# Tuning a nanobody against an AsnC/Lrp ligand-binding domain

The starting design is a 125-residue nanobody modelled against an AsnC/Lrp ligand-binding domain-containing protein from an unclassified Chloroflexota bacterium. All structures and binding changes here are computed, and none is confirmed by measurement.

Target: MGLRAYFLVTLGDHMEQHKSIDMVRQLEEMPEVDFVDPVIGRRDMVIMVVAPVTVQATANKIRAREGIKDLEVLRVVSMLEHHHPSKREPVRVLVPSSV

Starting nanobody, numbered sequentially along its chain: QVQLQESGGGLVQPGGSLRLSCAASGFTVSRYIVGWFRQAPGKEREFVAASNWRWGLTNYADSVKGRFTISTDNAKNTVYLQMNSLNSGDTAVYYCAASQYYDGPDRPANEYDYWGQGTQVTVSS

In CDR1, binder R31 forms salt bridges with target D13 and D44. In CDR2, binder W53 meets target E16 and Q17, binder R54 pairs with target D44, and binder W55 lies against target S20, V24 and P38. Binder I33, N52 and Y102 surround target I40. Every mutation below is in the binder.

## N52F

Q: True or false: relative to the starting design, N52F would favor binding.

A: True, by prediction. Both side chains touch target I40, but phenylalanine probably suits that hydrophobic neighbor better than a small polar amide does. Contact with target G41 shifts from binder R31 to Q100. This candidate becomes the running best.

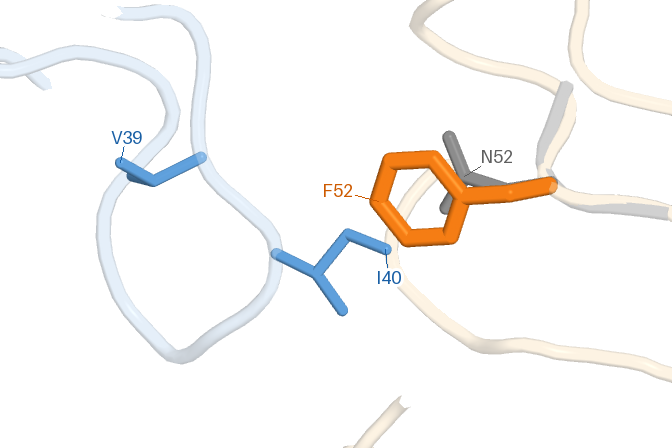
N52F near target V39 and I40, with the old side chain gray, the new one orange and target residues blue. Here and below, any dashes link polar atoms that lie close in one sampled model; only those that persist from model to model count as bonds in the text.

## F52Y and W53Y

Q: Do F52Y and W53Y together improve on the running best?

A: Yes, a predicted improvement. Y52 stays against target I40. Y53 gives up tryptophan's contact with target E16, keeps its main-chain hydrogen bond to target Q17 and adds one to that residue's backbone. The added bond may help, though neither mutation is tested alone. Both carry forward.

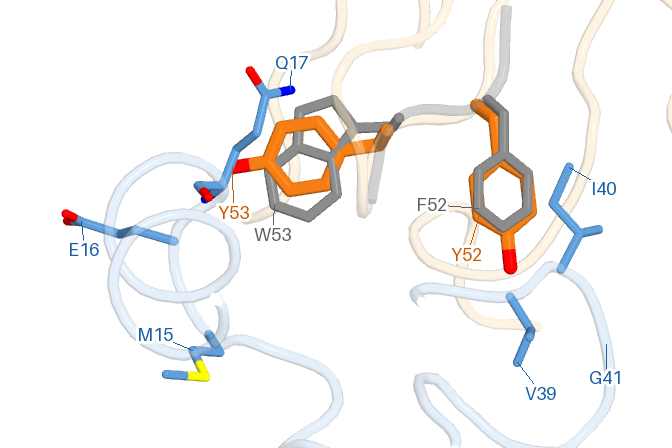
F52Y and W53Y near target M15 to Q17 and V39 to G41.

## Y52V

Q: Does the Y52V candidate hold the target more tightly?

A: Seemingly not; its modelled grip loosens. Valine still reaches target I40, but binder R54 and W55 lose hydrogen bonds to the backbone of target M15 and D44, respectively. The larger ring may help seat CDR2, so Y52 stays.

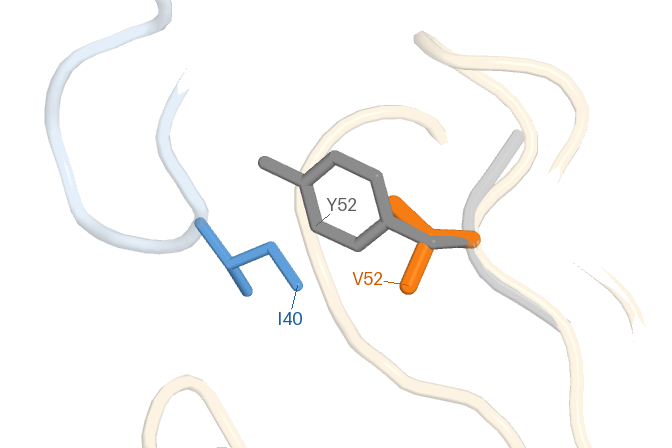
Y52V beside target I40.

## S99R

Q: Is S99R likely to harm binding?

A: No, it is likely neutral. Neither serine nor arginine makes lasting target contact from this CDR3 position, so the added charge apparently finds no partner. The running best keeps S99.

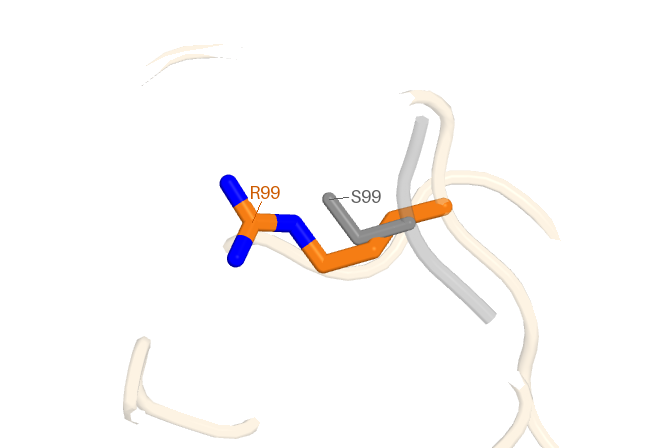
S99R, with no target residue close enough to draw.

## R31W and Y53W

Q: Briefly, what is the expected effect of R31W with Y53W?

A: They are expected to diminish binding greatly. W31 touches and hydrogen-bonds to target D13, but arginine's salt bridges to target D13 and D44 vanish. W53 regains target E16 and loses the bond to the Q17 backbone. Lost charge pairing is a plausible cause, though the effects cannot be separated. Neither is kept.

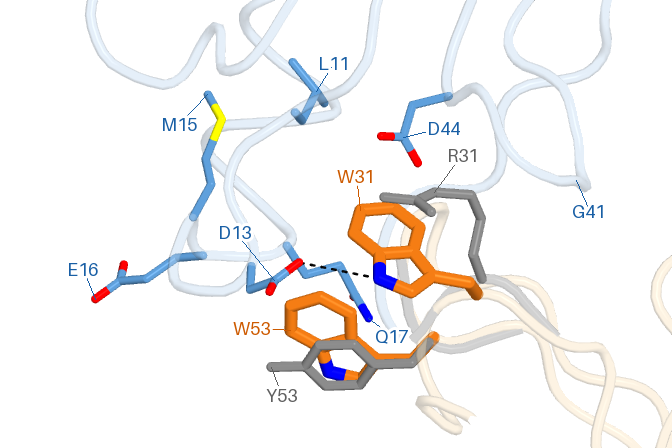
R31W and Y53W near target L11, D13, E16, Q17 and D44.

## R31K and Y52Q

Q: Verdict on R31K with Y52Q?

A: Predicted to be detrimental. Lysine preserves the salt bridges but loses arginine's hydrogen bond to the target L11 backbone and its fit against target G41 and R42. Glutamine still touches target I40, with a polar amide replacing the ring. Either could cost binding, and both are dropped.

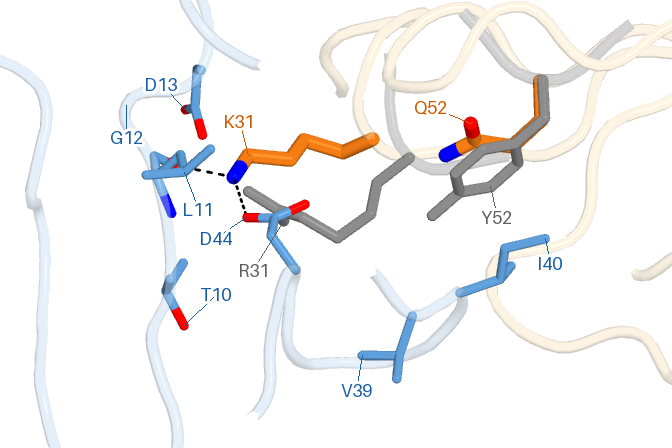
R31K and Y52Q near target L11, D13, I40 and D44.

## T28R and Y53F

Q: True or false: T28R with Y53F would favor binding over the running best.

A: False; the pair is predicted to disfavor it. R28 stays against target D13 and adds a hydrogen bond to target H14. F53, lacking the hydroxyl, retains only its main-chain bond to target Q17, and binder S30 loses its bond to the target D13 backbone. These losses may outweigh the gain. Neither mutation stays.

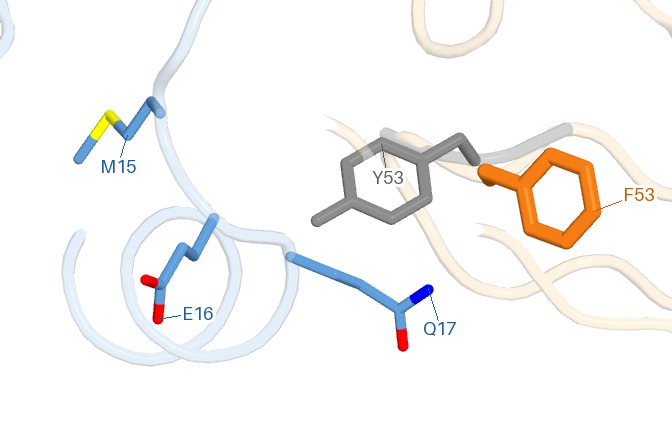
Y53F near target M15, E16 and Q17.

## Y53R

Q: Does Y53R represent an improvement?

A: No, a large predicted regression. Arginine still touches target Q17 but lacks tyrosine's bond to its backbone. Binder R31 also trades its links to target L11 and D13 for backbone bonds to target G41 and R42. The change seems to unsettle CDR1 as well, and Y53 remains.

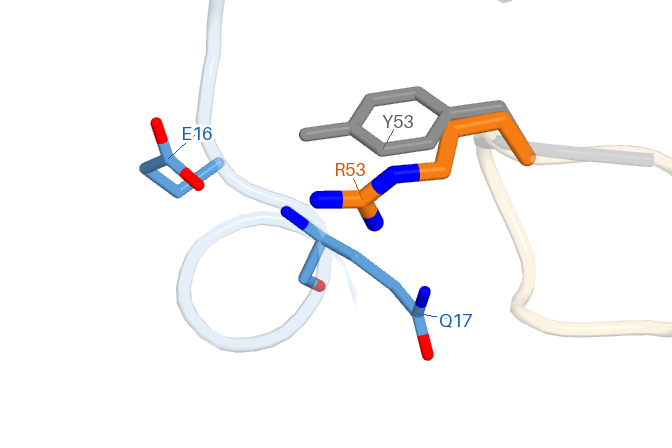
Y53R near target E16 and Q17.

## R31D and Y102S

Q: Does the candidate with R31D and Y102S hold on more tightly?

A: Seemingly not; its computed grip is far looser. D31 puts negative charge beside target D13 and D44, probably turning attraction into repulsion. S102 also loses tyrosine's contact with target I40, so the blame cannot be apportioned. Both are discarded.

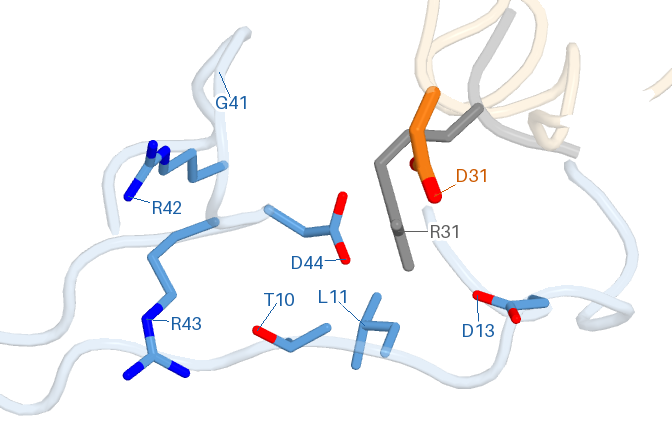
R31D near target D13, R42 and D44.

## R31K and Y52F

Q: Are R31K and Y52F together likely to be harmful?

A: Yes, they are likely harmful. Lysine again keeps the salt bridges without bonding to the target L11 backbone, while F52 still meets target I40. Both lysine candidates fall short, suggesting that arginine's broad guanidinium group offers more than charge, though each carries a second mutation. The running best stands.

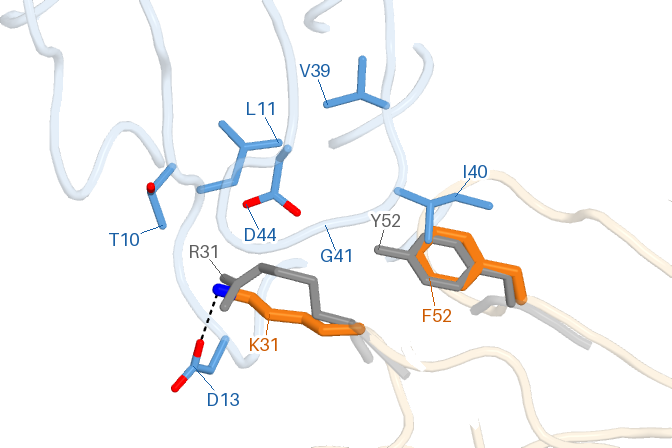
R31K and Y52F near target L11, D13, I40 and D44.

## Y102G and E111A

Q: What effect is expected from Y102G with E111A?

A: They are expected to enhance binding. Glycine gives up tyrosine's contact with target I40, and position 111 has no persistent target contact before or after. Binder L57 newly touches target V99, but the contacts do not clearly explain the gain. Both CDR3 mutations join the running best.

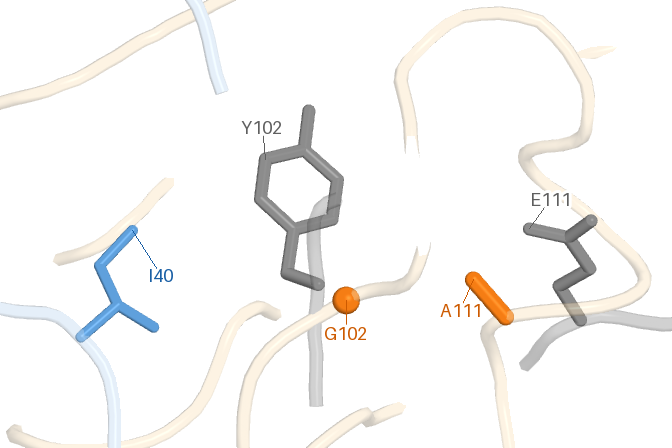
Y102G and E111A, with target I40.

## S30G

Q: Verdict on S30G?

A: Detrimental, in the model. Serine hydrogen-bonds to the target D13 backbone, and glycine has no side chain to do so. Neighboring binder R31 gains a bond to the target R42 backbone but fits less closely against R42 and D44. Serine probably steadies this part of CDR1 and is retained.

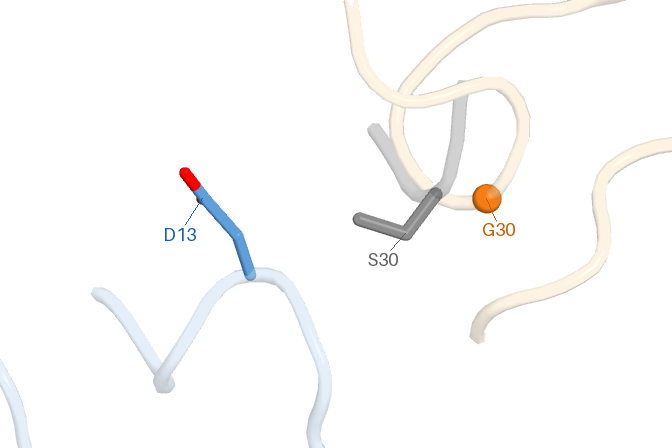
S30G beside target D13.

## R54N and L57F

Q: True or false: R54N with L57F would favor binding.

A: False; they are predicted to disfavor it strongly. R54 lies against target L11, hydrogen-bonds to target S20 and the G12 backbone, and forms a salt bridge with target D44. The shorter, neutral asparagine manages only a hydrogen bond to D44. F57 also loses leucine's contacts with target S97 and V99. Either loss could matter, and neither mutation is kept.

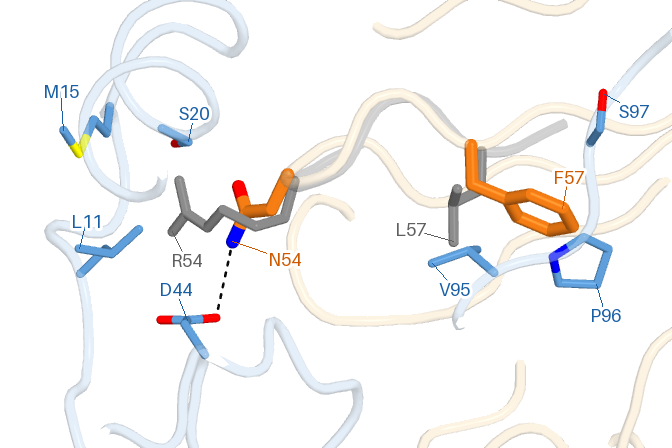
R54N and L57F near target L11, S20, D44 and S97.

## Y52K

Q: Is Y52K an improvement?

A: No, a large computed regression. Lysine still touches target I40, while binder R31 sits less snugly against target D44. A flexible, charged side chain is probably a poor substitute for a ring at this hydrophobic spot. Y52 stays.

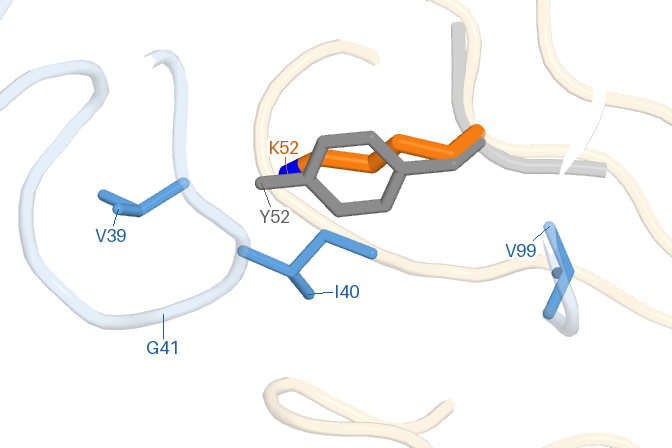
Y52K near target V39, I40, G41 and V99.

## Y53F and W55L

Q: Do Y53F and W55L tighten the hold on the target?

A: Seemingly not; the prediction is far worse and yields no reliable binding pose, so new contacts cannot be read. In the running best, Y53 bonds to target Q17, while W55 covers target S20, I21, V24, P38 and D44 and bonds to the V39 backbone. Leucine is smaller and lacks the indole NH, but its share of the damage is unknown. Both are dropped.

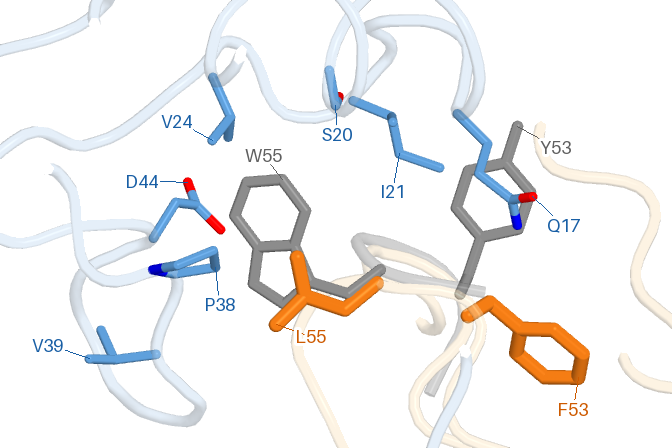
Y53F and W55L, laid onto the earlier pose, near target Q17, S20, V24, P38 and V39.

## Y52L

Q: Is Y52L likely to harm binding?

A: Yes, it is likely harmful. Leucine still touches target I40, so the contacts alone do not explain the decline. Together with the valine result, it suggests that ring size or shape matters beyond hydrophobicity. Y52 is retained.

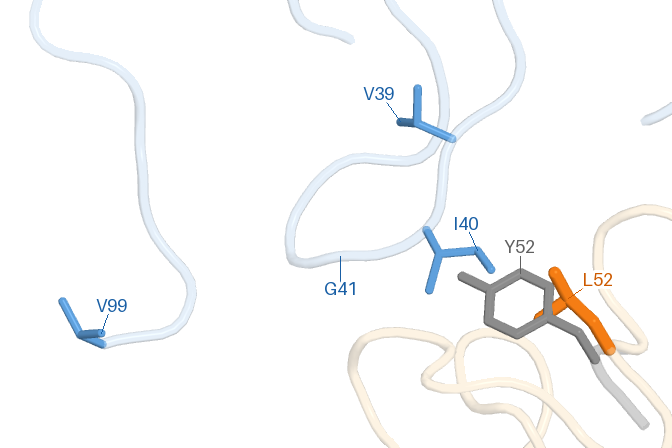
Y52L near target V39, I40, G41 and V99.

## The final design

The best design overall carries N52Y, W53Y, Y102G and E111A. It is predicted to bind far better than the start, with a confidently modelled interface.

Final nanobody: QVQLQESGGGLVQPGGSLRLSCAASGFTVSRYIVGWFRQAPGKEREFVAASYYRWGLTNYADSVKGRFTISTDNAKNTVYLQMNSLNSGDTAVYYCAASQYGDGPDRPANAYDYWGQGTQVTVSS

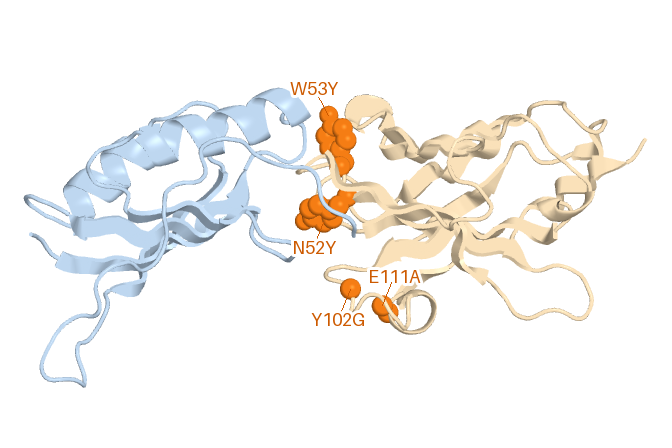
The final complex, with the target pale blue, the binder pale orange and side chains that differ from the start as orange spheres.

## What this target wants

The predictions favor an interface carried by CDR1 and CDR2. Single mutations support serine at binder position 30 for the target D13 backbone, an aromatic ring at 52 against target I40, and tyrosine over arginine at 53 beside target Q17.

Paired mutations give less direct support to binder R31 between target D13 and D44, binder R54 reaching target S20 and D44, and binder W55 across the largely hydrophobic patch of target I21, V24 and P38. CDR3 seems more forgiving: it tolerates arginine at 99, and the predictions favor G102 with A111.

They disfavor glycine at binder position 30, aliphatic or charged replacements for the ring at 52, and candidates that give up R31, R54 or W55. Negative charge facing the target's aspartates looks especially worth avoiding.